# Side-chain changes in a minibinder against a PilZ domain-containing protein

The target was a PilZ domain-containing protein from Vibrionales.

Target sequence: MNDVEQKRKFYRLKYPRRGRPSVRFSQELFHVSEVSEGGIRVIMNNFSNLYKGLSMKGVLSLHNDCEVSIEGAVLRFDDQEVIVQLKKGPSFKNMVEEQRHIRKNYPRHFERLRVQAA

Starting binder sequence: SKEERELSDRRIRSAARALLDILESDEGGKFTKAEMRQILRGLDFLKAQKATSPEQARLINRAYRARYAPDMKERIIKAIRELLEVIKRENQ

A model of the two together, with the target as the first chain:
Amino acid sequence: MNDVEQKRKFYRLKYPRRGRPSVRFSQELFHVSEVSEGGIRVIMNNFSNLYKGLSMKGVLSLHNDCEVSIEGAVLRFDDQEVIVQLKKGPSFKNMVEEQRHIRKNYPRHFERLRVQAA
Amino acid sequence: SKEERELSDRRIRSAARALLDILESDEGGKFTKAEMRQILRGLDFLKAQKATSPEQARLINRAYRARYAPDMKERIIKAIRELLEVIKRENQ
Repeated sequence: MNDVEQKRKFYRLKYPRRGRPSVRFSQELFHVSEVSEGGIRVIMNNFSNLYKGLSMKGVLSLHNDCEVSIEGAVLRFDDQEVIVQLKKGPSFKNMVEEQRHIRKNYPRHFERLRVQAA
Repeated sequence: SKEERELSDRRIRSAARALLDILESDEGGKFTKAEMRQILRGLDFLKAQKATSPEQARLINRAYRARYAPDMKERIIKAIRELLEVIKRENQ
């Protein structure tokens, strides 16, 4: 099975630095650089207690005080980010509302992403 | 206990770093309403933690009290940077 193909069945929202939502795992607060229905990218400075497959439960705080209970497992690490594959995550409606929020408050963000993707 | 202190220091450190990520961004200008909510949420979270020293408590309170100041960005950044240095020093 090709992991890349399975992970791309959900829209992935990449956040501008100032628009990043937060997540709480075990009462620690982190920022999230990317969100989808099936995964999140969590910015962490220290991974020493984390490993692939570790069960993760938390609360993802989206804009306008929207809190989403999430459950999943560590999928992999990428630089200073931890990728968590979710079995319980934000809904499609959550993702639509988040995209609208980012387009409204950061109108040039997606243009910057298009230029960087070359 | 030692374990409780270490956990509290980790919680304080992670919230402090999350706050700096927003506050030190290159995108100048006023913070949006949503950005201010995230900053205030982070400060509330910090304030709710059990500081493991009087110096940490003082710096957390300084950051919290600056939240509505005209120069809040600079004052909070300074307090949070000092807080991170205190935690680093106290864990050596």

Every structure and outcome here reflects a computed view of the interface, not a laboratory measurement.

## Trial 1: E27->K

Binder loop residue E27 had no assignable partner, since the starting design could not be placed reliably on the target. E27->K left the predicted hold looser than at the start. The variant's placement was also uncertain, so no contact explained the cost of reversing the charge.

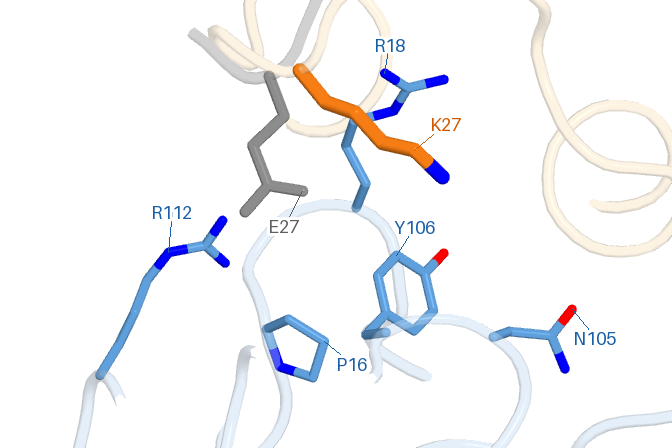
E27->K near target R18, Y106 and R112, with the old side chain gray, the new one orange and target residues blue. These views use one predicted model apiece and draw its polar contacts as dashes; the text counts only contacts that most of the models share.

## Trial 2: E27->N

The same binder glutamate, its partners unknown, became a shorter, neutral amide. With E27->N introduced, the computed affinity fell. Again no dependable pose emerged, but losses with both lysine and asparagine suggested that the negative charge was useful. The starting design remained the current lead.

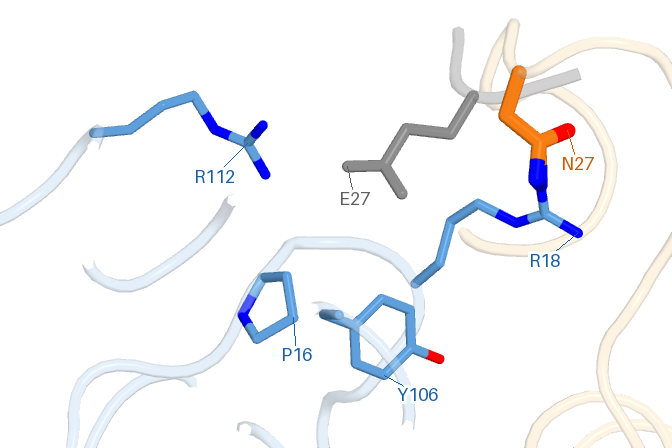
E27->N beside target P16, R18, Y106 and R112.

## Trial 3: A18->F + R62->E

Binder A18 in helix 1 became aromatic, and R62 in helix 3 became acidic; neither had assignable contacts beforehand. The variant, set against the current lead, was predicted to be a far stronger binder, and both changes were carried forward.

A defined pose appeared, with F18 lying against target S22, L29, F30 and H31 and hydrogen-bonding through its backbone to H31. Binder E62 made no persistent target contact. The ring plausibly anchored the helix on a partly nonpolar patch, although neither change was tested alone.

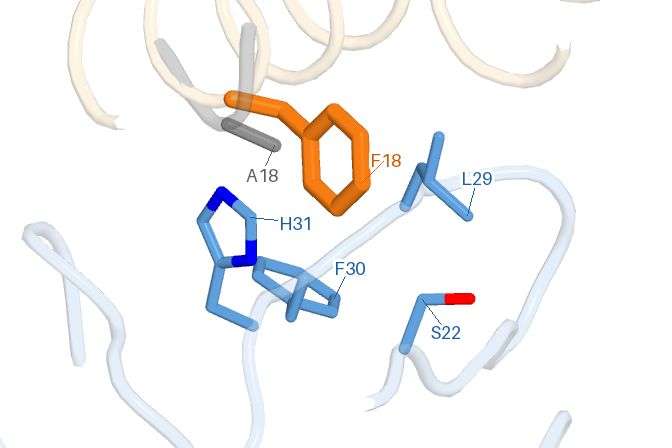
A18->F among target S22, L29, F30 and H31.

## Trial 4: E27->W

In the current lead, binder E27 rested against target R18. E27->W left the modelled hold far looser.

Tryptophan still lay against R18. Binder S25 traded packing for a hydrogen bond at target R17, and binder Q38 gained one to target S22. As with lysine and asparagine, the likely cost was removing an acid from beside an arginine-rich target loop.

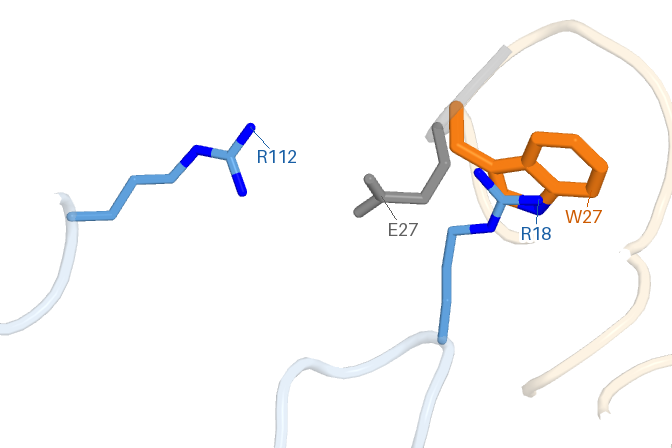
E27->W with target R18 and R112.

## Trial 5: E35->L

Binder E35, in helix 2, packed against target R18, formed a salt bridge with it and hydrogen-bonded to target Y106. With E35->L introduced, the predicted affinity fell sharply. The binder no longer had a well-defined position, probably because leucine could supply neither polar interaction.

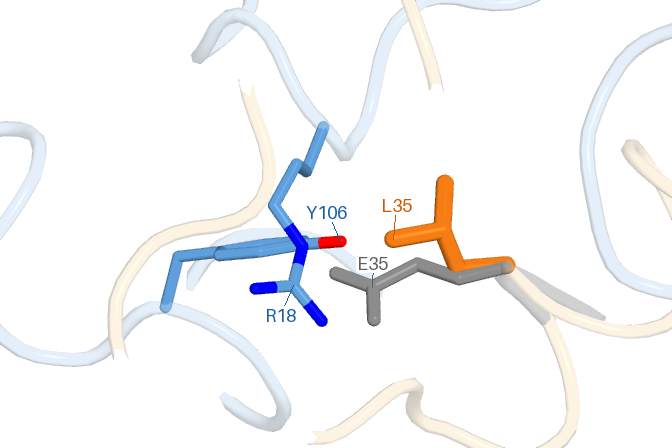
E35->L, overlaid on the earlier design's pose, with target R18 and Y106.

## Trial 6: R37->H

Binder R37, also in helix 2, formed a salt bridge with target D65. The R37->H variant was computed to be a far weaker binder than the current lead. Its docking was uncertain; histidine, shorter and mostly uncharged at neutral pH, presumably could not sustain the ion pair.

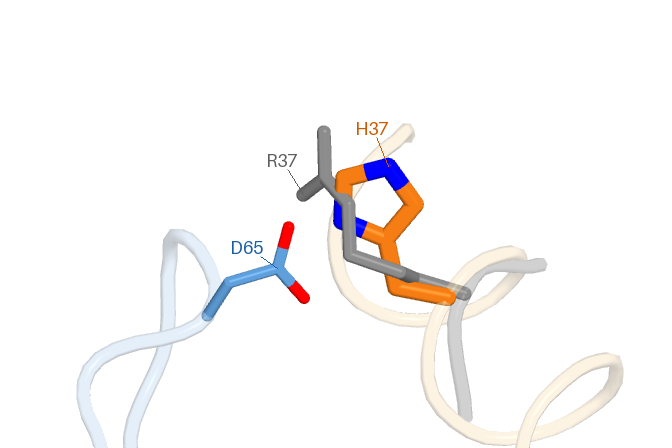
R37->H with target D65.

## Trial 7: I22->L + E35->R

Binder I22 in helix 1 leaned on target H31, while binder E35 engaged target R18 and Y106. I22->L + E35->R left the expected hold far looser.

No reliable pose remained. Placing arginine opposite arginine seemed the likelier cause, but the differently branched side chain at position 22 could also have contributed.

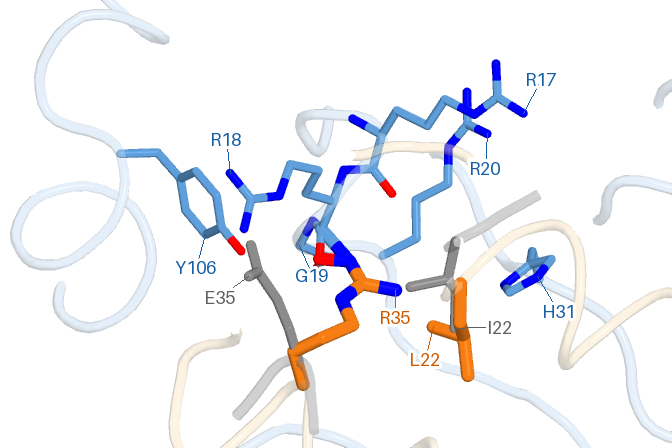
I22->L + E35->R with target residues including R18, H31 and Y106.

## Trial 8: R37->F

An aromatic ring replaced the binder arginine that paired with target D65. With R37->F introduced, the modelled affinity fell.

F37 packed against D65 without a salt bridge. Binder Q38 moved its hydrogen bond from the target's R20 backbone to S22, and binder R41 gained contact with target L29. The penalty was milder than with histidine, but packing apparently could not replace charge pairing.

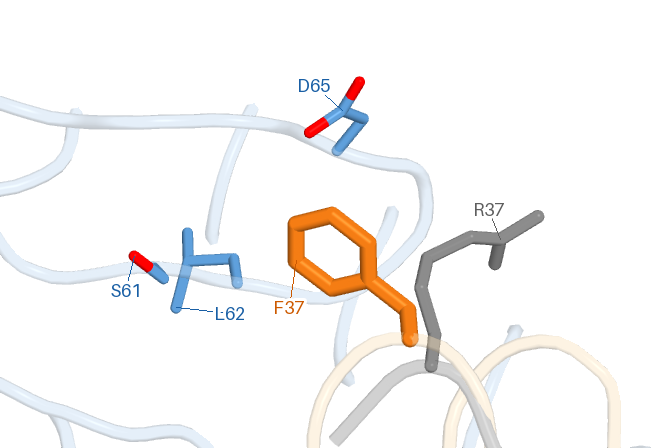
R37->F beside target S61, L62 and D65.

## Trial 9: E35->Y

Tyrosine replaced binder E35, the partner of target R18 and Y106. The E35->Y variant, set against the current lead, was a far weaker binder in the prediction. It could not be placed with confidence. Tyrosine can hydrogen-bond, so the loss pointed to a need for glutamate's charge or slimmer shape.

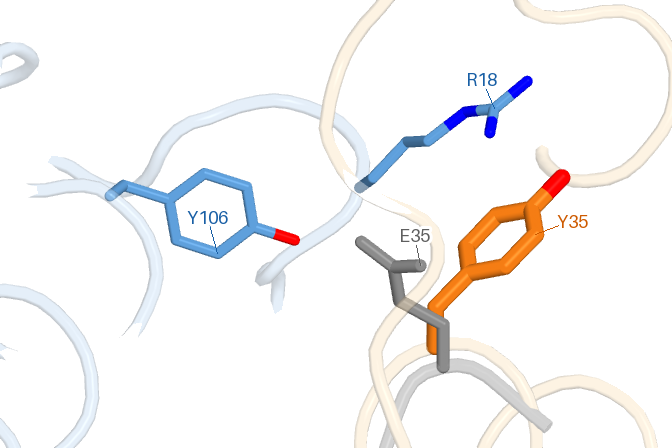
E35->Y with target R18 and Y106.

## Trial 10: G42->R

Binder G42 in helix 2 only grazed target L29. G42->R left the predicted hold far looser, and the binding geometry became uncertain. Glycine may have let the helix approach the target closely, leaving no room for a long, charged side chain.

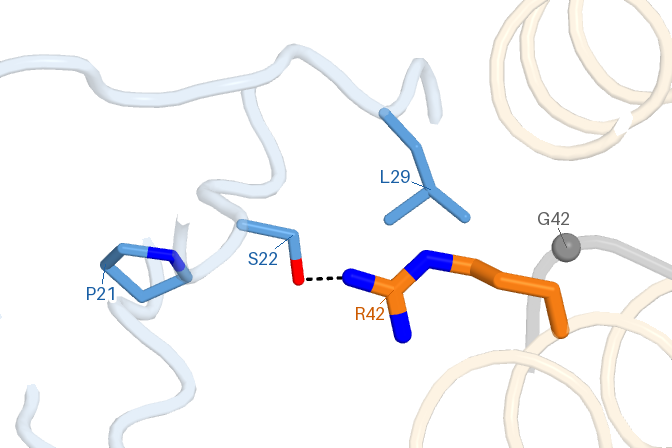
G42->R near target P21, S22 and L29.

## Trial 11: F31->D + Q38->F

Binder loop residue F31 lay against target R18, and binder Q38 in helix 2 hydrogen-bonded to the backbone of target R20. With F31->D + Q38->F introduced, the computed affinity fell steeply.

No trustworthy pose was left. Losing the ring beside R18, replacing a hydrogen-bonding amide with nonpolar bulk, or both could have been responsible.

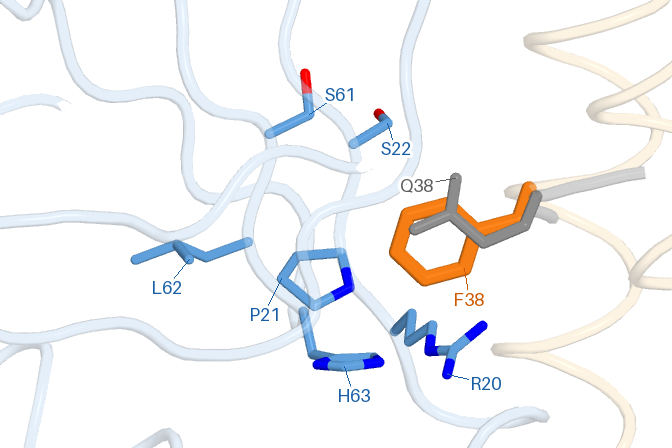
Q38->F among target R20, P21, S22, S61, L62 and H63.

## Trial 12: S14->T

Binder S14 in helix 1 touched target E28 and hydrogen-bonded to the backbone of target L29. The S14->T variant was predicted to be a stronger binder and became the current lead.

T14 hydrogen-bonded to E28 and packed against target F30. Threonine kept a hydroxyl while adding a methyl group, which probably suited this boundary between polar and aromatic surface.

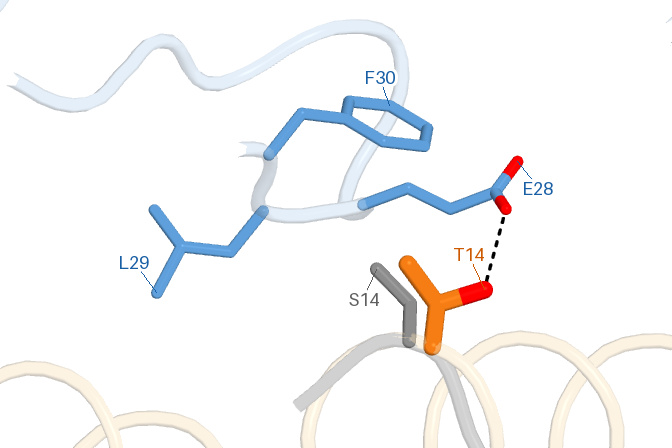
S14->T with target E28, L29 and F30.

## Trial 13: F45->N

Binder F45 in helix 2 lay across target R24, Q27, E28 and L29. F45->N left the modelled hold tighter, and the change was carried forward.

N45 retained contact with L29 and hydrogen-bonded to the Q27 backbone, as binder Q49 now did too. Binder R11 and T14 gained packing against target E28, while binder R10 lost it. A small amide seemingly matched this largely polar patch better than a broad ring.

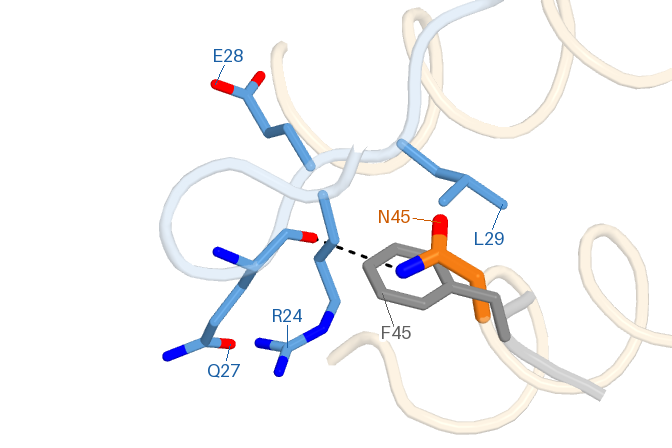
F45->N beside target R24, Q27, E28 and L29.

## Trial 14: K30->P

Binder loop residue K30 hydrogen-bonded to target R18 through its backbone. With K30->P introduced, the expected affinity held steady, and the change was not kept.

Proline preserved that bond, and binder G29 added its own backbone bond to R18. Since proline lacks an amide hydrogen, position 30 presumably offered its carbonyl oxygen.

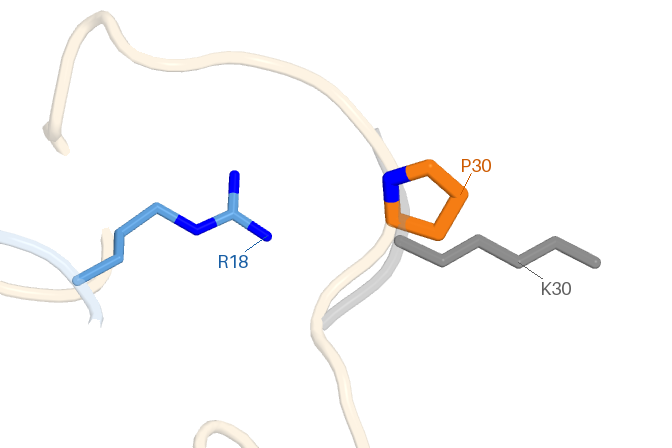
K30->P with target R18.

## Trial 15: F31->Y

Binder F31, whose ring rested on target R18, received a hydroxyl. The F31->Y variant was computed to bind about as well as the current lead, which stayed in place.

Y31 maintained the contact, although binder S25 lost its packing against R18. Either ring could apparently serve beside the arginine.

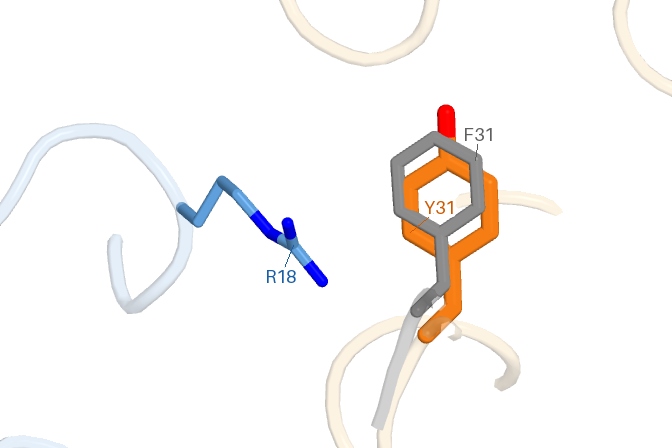
F31->Y with target R18.

## Trial 16: S25->E

Binder loop residue S25 touched target R17 and R18. S25->E left the predicted hold about as it was, so serine was retained.

E25 kept both contacts and added a salt bridge to R17. An exposed ion pair may gain little once the cost of shedding water and ordering flexible side chains is paid.

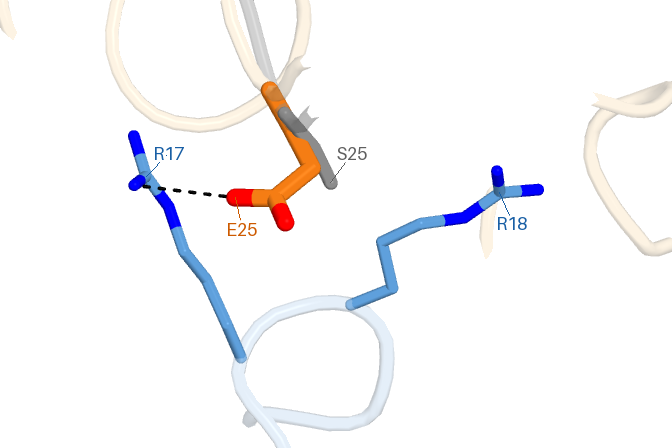
S25->E beside target R17 and R18.

## Trial 17: K30->E

This change reversed the charge of binder K30, whose backbone bonded to target R18. With K30->E introduced, the modelled affinity was essentially unchanged, and the current lead stood. The backbone bond persisted, suggesting, as proline had, that the side chain mattered little here.

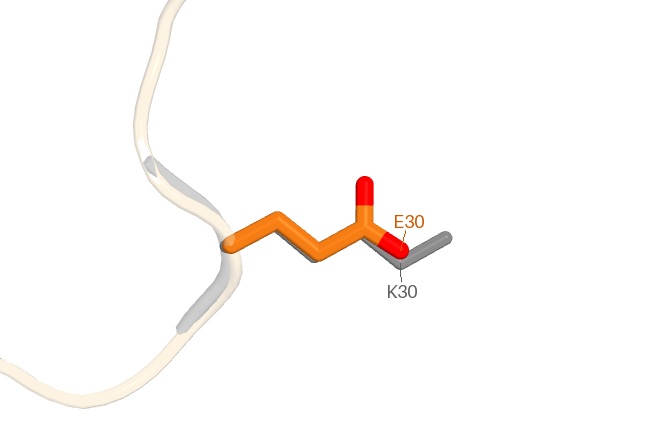
K30->E, with no target residue near enough to be drawn.

## Trial 18: K30->R + E35->Y

Binder K30 met target R18 through its backbone, while binder E35 paired with R18 and hydrogen-bonded to target Y106. The K30->R + E35->Y variant, set against the current lead, was predicted to be a far weaker binder.

R30 kept the backbone bond, but Y35 merely packed against R18, without the salt bridge or the Y106 bond. Binder F31 lost its R18 contact, while binder E27 gained packing and a hydrogen bond at target R17. E35->Y was the probable cause, having been very costly alone in trial 9.

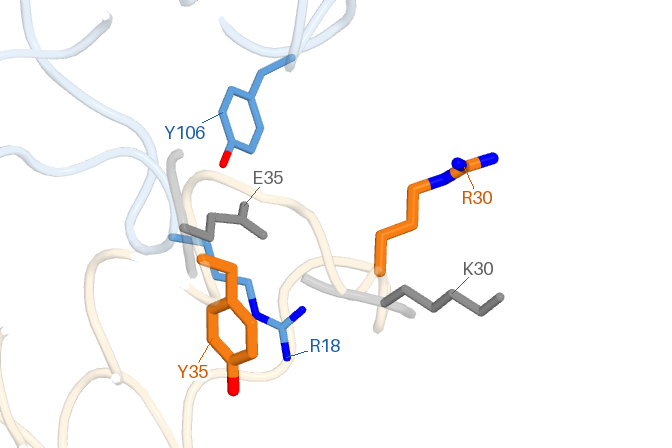
K30->R + E35->Y with target R18 and Y106.

## Trial 19: G29->Y

Binder loop residue G29 made only glancing contact with target R18. G29->Y left the computed hold much as it was and was not adopted. Tyrosine likewise only brushed R18, so its ring probably found open space outside the interface.

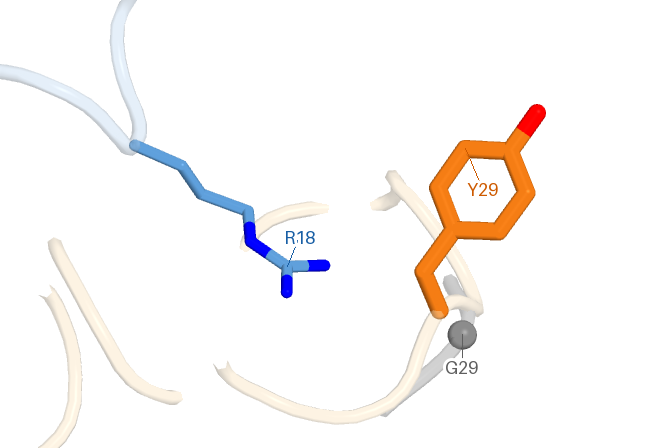
G29->Y with target R18.

## The best design and what the target favors

The best design carried S14->T + A18->F + F45->N + R62->E. It had a confidently modelled interface and was predicted to bind far more strongly than the start.

Final binder sequence: SKEERELSDRRIRTAARFLLDILESDEGGKFTKAEMRQILRGLDNLKAQKATSPEQARLINEAYRARYAPDMKERIIKAIRELLEVIKRENQ

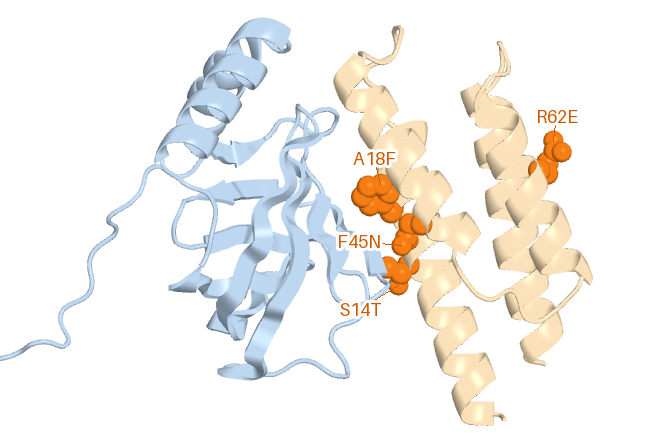
The whole final complex, with the target pale blue, the binder pale orange and side chains that differ from the start as orange spheres.

On binder helix 1, the predictions favored threonine at 14, joining a hydrogen bond to target E28 with packing on F30. Phenylalanine at 18 covered target S22 and L29 to H31, though its benefit was never separated from that of R62->E.

On helix 2, they favored complementary charges: glutamate at 35 for target R18 and Y106, and arginine at 37 for target D65, which binder R41 also paired with. Glycine was preferred to arginine at 42, and asparagine to phenylalanine at 45, beside the target's Q27 backbone. Binder Q38 supplied hydrogen bonds to target S22 and the S61 backbone, but was never changed alone.

In the binder loop around target R18, the predictions favored glutamate at 27 and accepted phenylalanine or tyrosine at 31, while positions 25, 29 and 30 tolerated the single changes tried. They argued chiefly against removing the charged partners of target R18 and D65, or putting bulky rings in their place, and against crowding position 42.